The target was phosphatidylethanolamine-binding protein. Its site consisted mostly of loops, together with a tryptophan on a strand, and a 92-residue minibinder faced it with two helices.

Target sequence: MPLTLSTTAFASGQPIPAKYSCRGQDVSPHLAWTDPPVATLSFALIMDDPDAPVGTWVHWVLFNIPASTRSLNEGVPTNAALADGSLQGITSARSHGYHGPCPPSGTHRYFFKLYALDSMLALSDNADKNQLLKGMEGHILAQSELMGTFSK

Starting binder sequence: MSPEERRELRRMRRYVREFLEALEEVEELLEEALERRRRQEQGGPADPAAAAANSREILRLHQWRVDLRLEMRALLRKANPAVARHFRRVFQ

Predicted structure:
């Protein structure tokens, strides 16, 4: 049974509603997952856009999500430290927490990548995507990906 | 200018134009929202819920403007210096 990431906000591969973008409320969408490996001790989540003019633009870095967690409500606070012990690292906007799709033109793909890990990570909230990926090396039990699009 | 640099310049002109057009849209919306707030503060009584919604919109539009500027600056910073100099006025 593979780890499966899903959302109530949009169908896989379909447009992300403007609510979750710079053209709306700019809040994170609801996310949920099922079937994590039994050895899971934490989760990490990365949202990024590989289609940005600069290359990859990182929209969300979240890690040390508790092993018991199975969903994130819409509108996760943008604090670096969350009440459940999760940490939010540094995005390409040089800030913590989710910021939504904001392409100046065209249709971009936005990937939500969930990782089930066999440890908590000894990283601070200053960690960016690359430092998170490096910290996860050797600890990834499973991963799942959800993609939505957004057009100006 | 090399052929490669000329191709990059054409792409960059397109991207910068699109960013500037989006910024112009944000500025227009922000001016409208600020005008609504000014009228309310000058004694035209408004529904408190509408005033709160307008205040949230002003904050959202400020954030949208910041996000657009950050991405455009990141793009120009990454560009070949020979190309980037053609956009110096956009940022300074």

All structures and outcomes described here were computed rather than measured. In the starting model, binder helix 1 met target Arg23, Pro53, Pro104 and Ser105, while helix 2 ran from target Cys22 past Trp57 to Val54. Each step made one or more replacements in the parent, meaning the best design up to that point.

## Step 1: D67S

D67S replaced binder Asp67 in helix 2, which lay near the similarly charged target Asp26. It yielded a binder predicted to grip the target more firmly than the parent, and was carried forward. Ser67 only grazed target Trp57 and Ala93, and binder Lys78 stopped resting against target Val54, so the gain probably came from relieving charge repulsion.

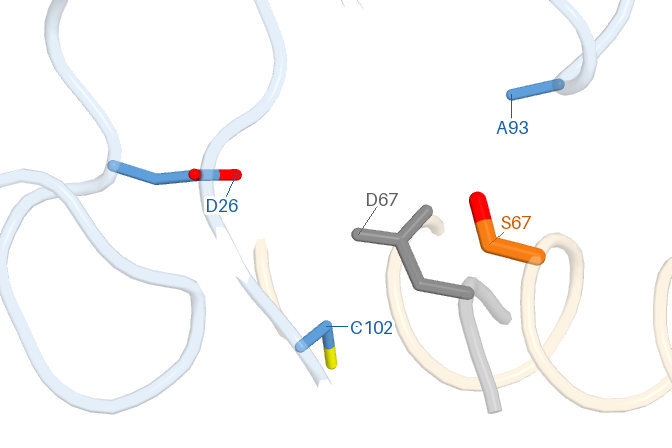
D67S with the old side chain in gray, the new one in orange, and target Asp26, Ala93 and Cys102 in blue. The close-ups each come from a single predicted structure, whose polar contacts are dashed; only those that persist from model to model count as bonds in the text.

## Step 2: F19S/E71G

Binder Phe19 in helix 1 lay against target Pro53 and Pro104, and Glu71 in helix 2 against target Trp57. Given F19S/E71G, the binder was expected to bind far worse, and the parent was kept. The variant could not be placed reliably. Both replacements removed packing surface, and glycine can destabilize a helix, but their effects were not separated.

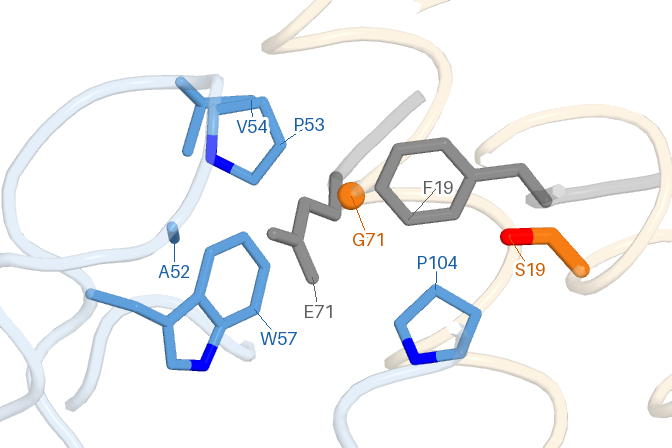
F19S/E71G with target Pro53, Val54, Trp57 and Pro104.

## Step 3: W64Y/K78Q

In helix 2, binder Trp64 covered target Cys22, Arg23 and Cys102, while Lys78 hydrogen-bonded to the backbone of target Val54. Predicted binding with W64Y/K78Q worsened sharply, and the pair was discarded. No dependable arrangement emerged. The smaller ring, the loss of the lysine's charged donor group, or both may have been responsible.

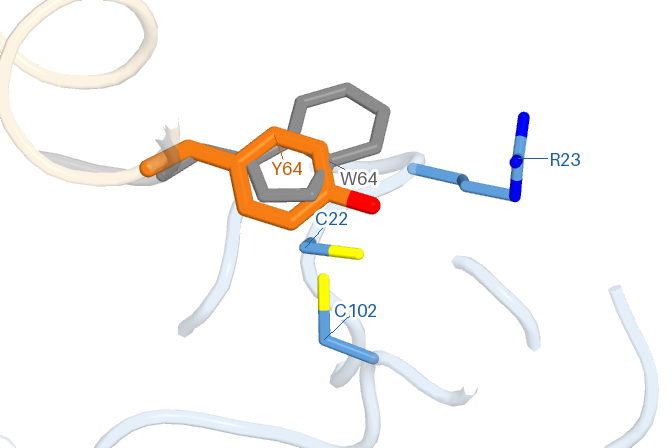
W64Y superimposed on the parent's pose, with target Cys22, Arg23 and Cys102.

## Step 4: R60I

Binder Arg60 in helix 2 hydrogen-bonded to the backbone of target Cys22 and Gly24 and leaned on target Asp26. In brief, the prediction for R60I was far worse, so the arginine stayed. The variant's position was uncertain, but an isoleucine side chain cannot donate hydrogen bonds, which suggested that a polar anchor to this loop had been lost.

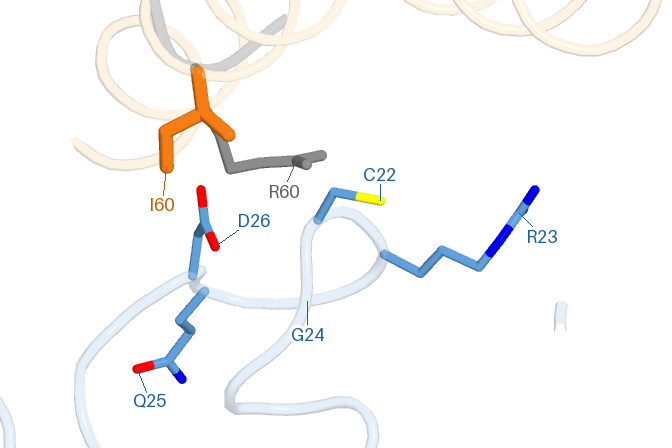
R60I beside the target loop from Cys22 to Asp26.

## Step 5: A74V

A74V enlarged binder Ala74, a helix 2 residue that just brushed target Val54. Variant and parent were predicted to bind about equally, and the parent was retained. Val74 sat against target Val54, while binder Arg60 lost its packing with target Asp26. These small changes may have cancelled out.

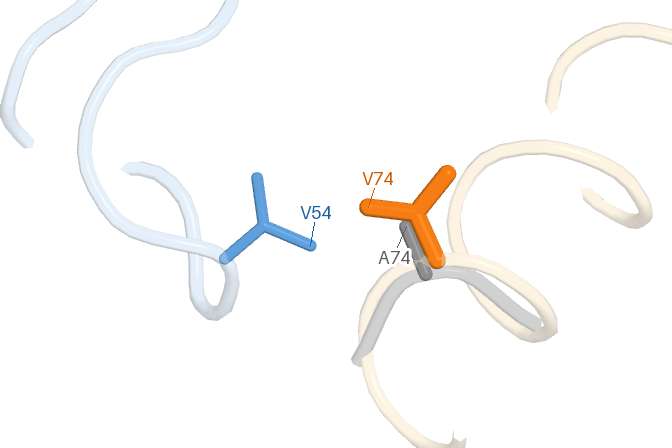
A74V with target Val54.

## Step 6: Y15F/L70F

Binder Tyr15 in helix 1 rested on target Pro53, and Leu70 in helix 2 on target Ala93 and Arg94. Y15F/L70F produced a binder with a much weaker predicted grip than the parent, and was dropped. Its contacts could not be assigned with confidence. A bulky ring may have crowded position 70, although removal of the Tyr15 hydroxyl could also have mattered.

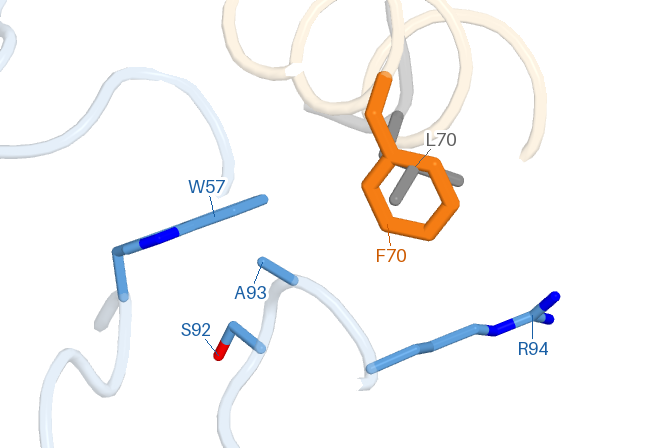
L70F with target Trp57, Ser92, Ala93 and Arg94.

## Step 7: E71D/K78A

E71D/K78A shortened binder Glu71, which touched target Trp57, and binder Lys78, which bonded to the backbone of target Val54. With this pair the binder was expected to bind worse, and the parent stood. No trustworthy geometry was obtained. Either shorter side chain may have failed to reach its former partner.

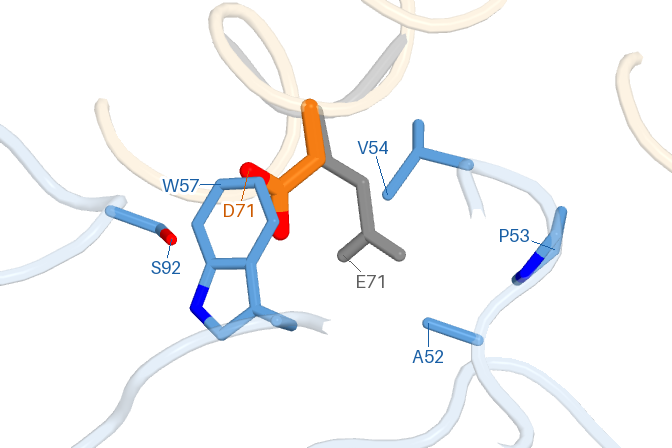
E71D overlaid on the parent's pose, with target Pro53, Val54, Trp57 and Ser92.

## Step 8: L75A

Binder Leu75 in helix 2 nestled against target Pro53 and Val54. Modelled binding with L75A fell steeply, so the leucine was kept. The variant had no well-defined placement. Because this replacement came alone, it implied that the nonpolar loop needed more hydrophobic cover than a methyl group could supply.

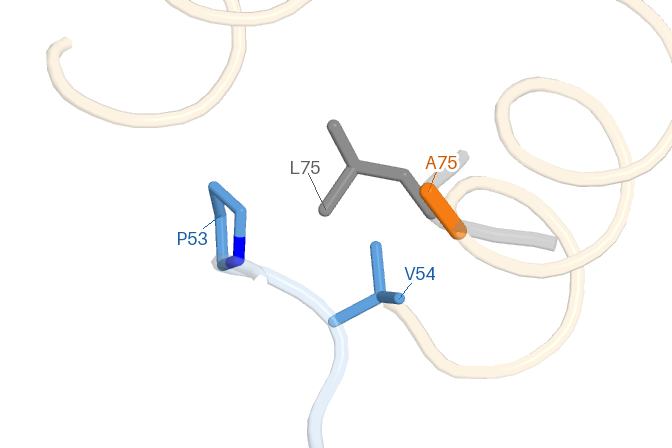
L75A with target Pro53 and Val54.

## Step 9: W64R/E71L

W64R/E71L replaced binder Trp64, which contacted target Cys22, Arg23 and Cys102, and binder Glu71, which contacted target Trp57. The computed verdict, in short, was much worse, and neither replacement was retained. The complex was too uncertain to inspect. Exchanging a broad ring for a positive charge near target Arg23 was a plausible cause, though E71L may have contributed.

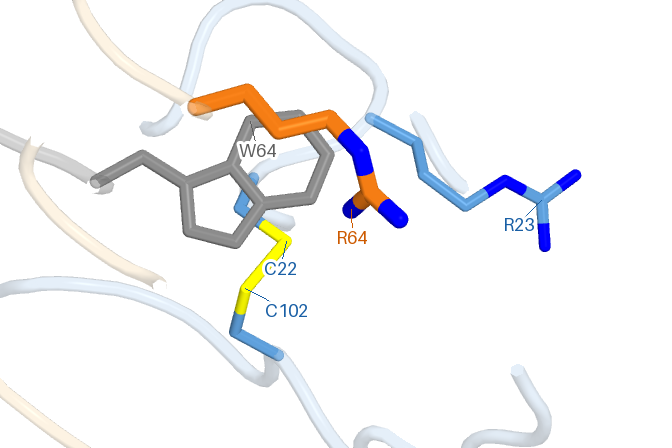
W64R with target Cys22, Arg23 and Cys102.

## Step 10: L70D/E71L

Binder Leu70 adjoined target Ala93 and Arg94, and its neighbor Glu71 adjoined target Trp57. Set against the parent, the L70D/E71L variant was predicted to bind more weakly and was set aside. Its orientation remained unresolved. Aspartate may have been a poor substitute for nonpolar packing, even near an arginine, but its effect was not isolated.

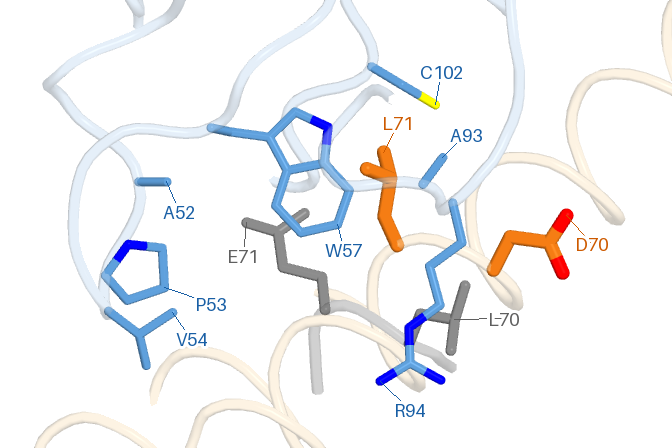
L70D/E71L with target Val54, Trp57, Ala93 and Arg94.

## Step 11: E25D/E71I

Binder Glu25 in helix 1 formed a salt bridge with target Arg23, and binder Glu71 lay on target Trp57. E25D/E71I gave a binder modelled to hold the target less firmly, and the parent remained.

Asp25 made no consistent contact, Ile71 met target Trp57 and Cys102, and the binder shifted. Binder Leu68 and Ala74 gained packing with target Cys102 and Trp57, respectively, but binder Phe19 left target Pro53, and Arg60 lost its hydrogen bonds to target Cys22 and Gly24. The added nonpolar contact apparently did not compensate for the lost polar links.

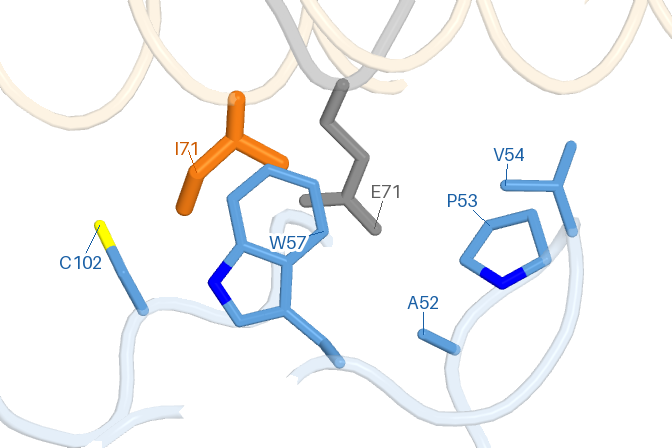
E71I with target Pro53, Val54, Trp57 and Cys102.

## Step 12: F19M/W64L

F19M/W64L removed the rings of binder Phe19, next to target Pro53 and Pro104, and binder Trp64, next to target Cys22, Arg23 and Cys102. So altered, the binder was expected to bind far worse and was not pursued. No credible docking resulted. Flexible aliphatic chains may have been unable to replace flat aromatic surfaces at one or both positions.

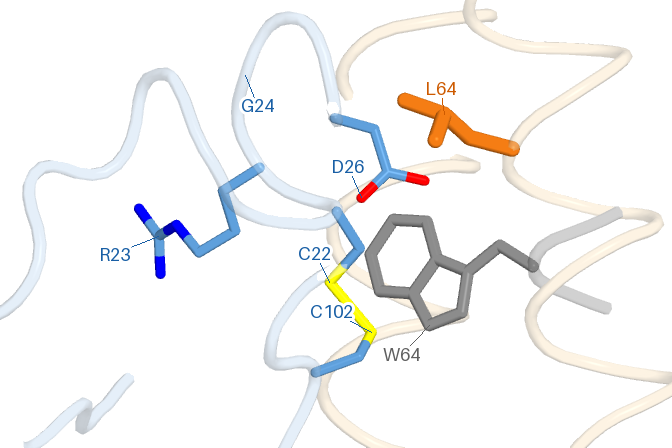
W64L with target Cys22, Arg23, Gly24, Asp26 and Cys102.

## Step 13: L70I

L70I changed the branching of binder Leu70, which abutted target Ala93 and Arg94. Predicted binding improved, and the variant became the parent. Ile70 kept those partners and also reached target Trp57, although binder Phe19 lost contact with target Pro53. Branching closer to the backbone probably fitted this surface better without adding bulk.

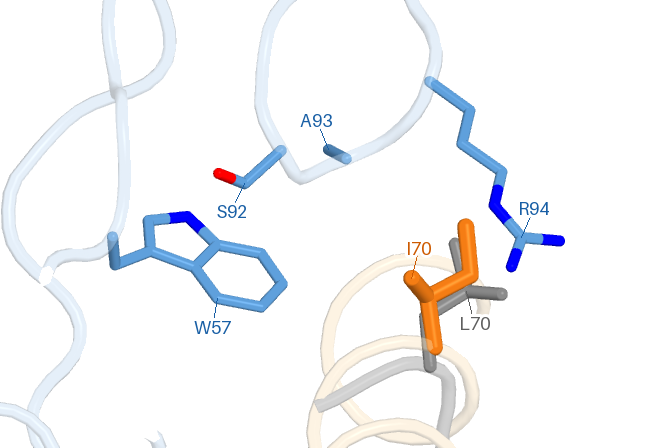
L70I with target Trp57, Ser92, Ala93 and Arg94.

## Step 14: K78Y

In the new parent, binder Lys78 both touched target Val54 and hydrogen-bonded to its backbone. Put simply, the prediction for K78Y was far worse, and the lysine stayed. Tyr78 merely skimmed Val54, and the binder moved. Binder Arg60 lost its bond to target Cys22 and its packing with Asp26, while binder Ile70 parted from target Arg94. The rigid ring probably could not reproduce the lysine's backbone bond, unsettling contacts along the helix.

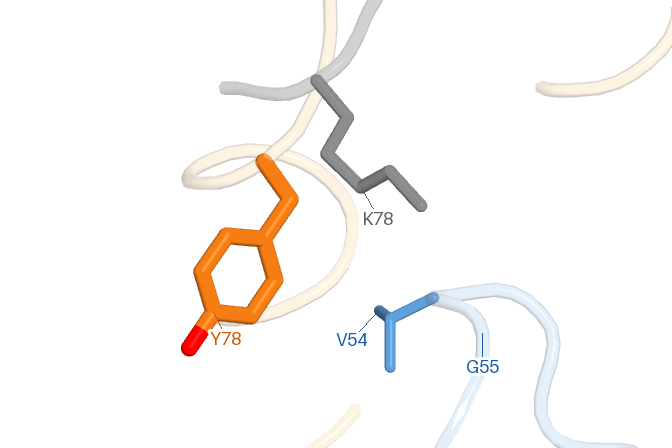
K78Y with target Val54 and Gly55.

## Step 15: A22D/Q63R

Neither binder Ala22 in helix 1 nor Gln63 in helix 2 had a lasting target contact. Relative to the parent, the A22D/Q63R variant was predicted to bind far more tightly, and both replacements were carried forward. Asp22 formed salt bridges with target Arg23 and Lys152. Arg63 lay along target Thr78 and hydrogen-bonded to the backbone of target His96 and Tyr98. Both seemed to engage previously unused polar groups, although their shares of the gain were unknown.

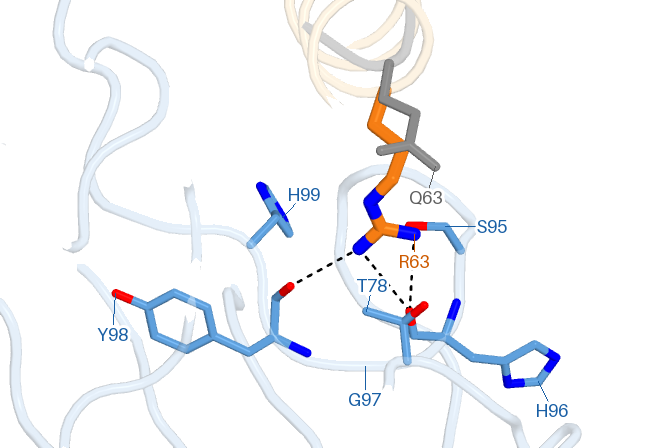
Q63R with target Thr78 and the loop from Ser95 to His99.

## Step 16: R63D

R63D reversed the charge of binder Arg63, which contacted target Thr78 and the backbone of His96 and Tyr98. It yielded a binder predicted to grip far less firmly than the parent, and was rejected. No reliable complex was obtained. Aspartate lacks arginine's reach and hydrogen-bond donors, and its charge may itself have been unfavorable here.

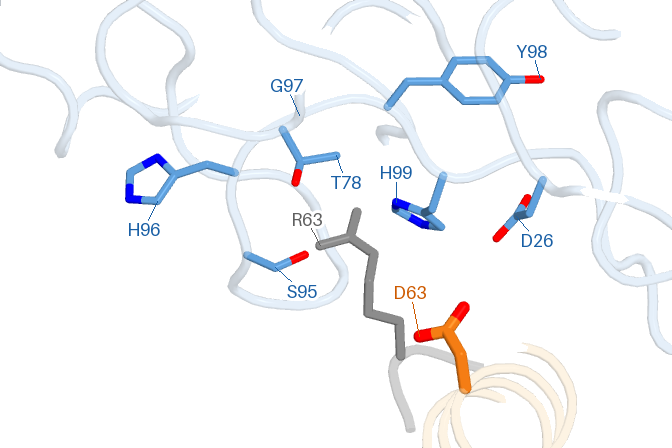
R63D with target Asp26, Thr78, His96 and Tyr98.

## Final design and target preferences

The best design carried A22D/Q63R/D67S/L70I. It was predicted to bind far better than the starting binder, with a confidently modelled interface.

Final binder sequence: MSPEERRELRRMRRYVREFLEDLEEVEELLEEALERRRRQEQGGPADPAAAAANSREILRLHRWRVSLRIEMRALLRKANPAVARHFRRVFQ

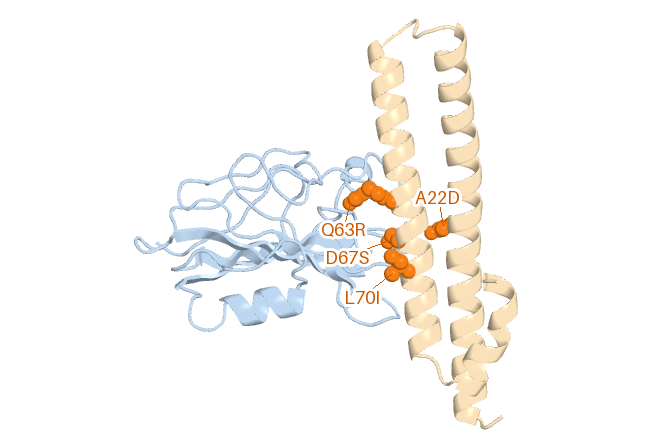
The final complex, with the target in pale blue, the binder in pale orange and the side chains changed from the start as orange spheres.

The predictions favored long, basic side chains at binder positions 60, 63 and 78, where Arg, Arg and Lys donated hydrogen bonds to the target's loop backbones. On helix 1 they favored acids: Asp22 and Glu25 faced target Arg23, with Asp22 also reaching Lys152. Binder Glu18, never varied, hydrogen-bonded to target Ser105.

For packing, the models preferred binder Ile70 against target Trp57, Ala93 and Arg94, and Leu75 against target Pro53 and Val54. They also supported keeping the binder's aromatic Tyr15, Phe19 and Trp64, along with Glu71, although these were only replaced in paired changes. A small neutral residue suited position 67. The predictions argued against acids at binder positions 63 and 67, trimming Leu75, and exchanging the backbone-binding side chains for aliphatic or aromatic ones.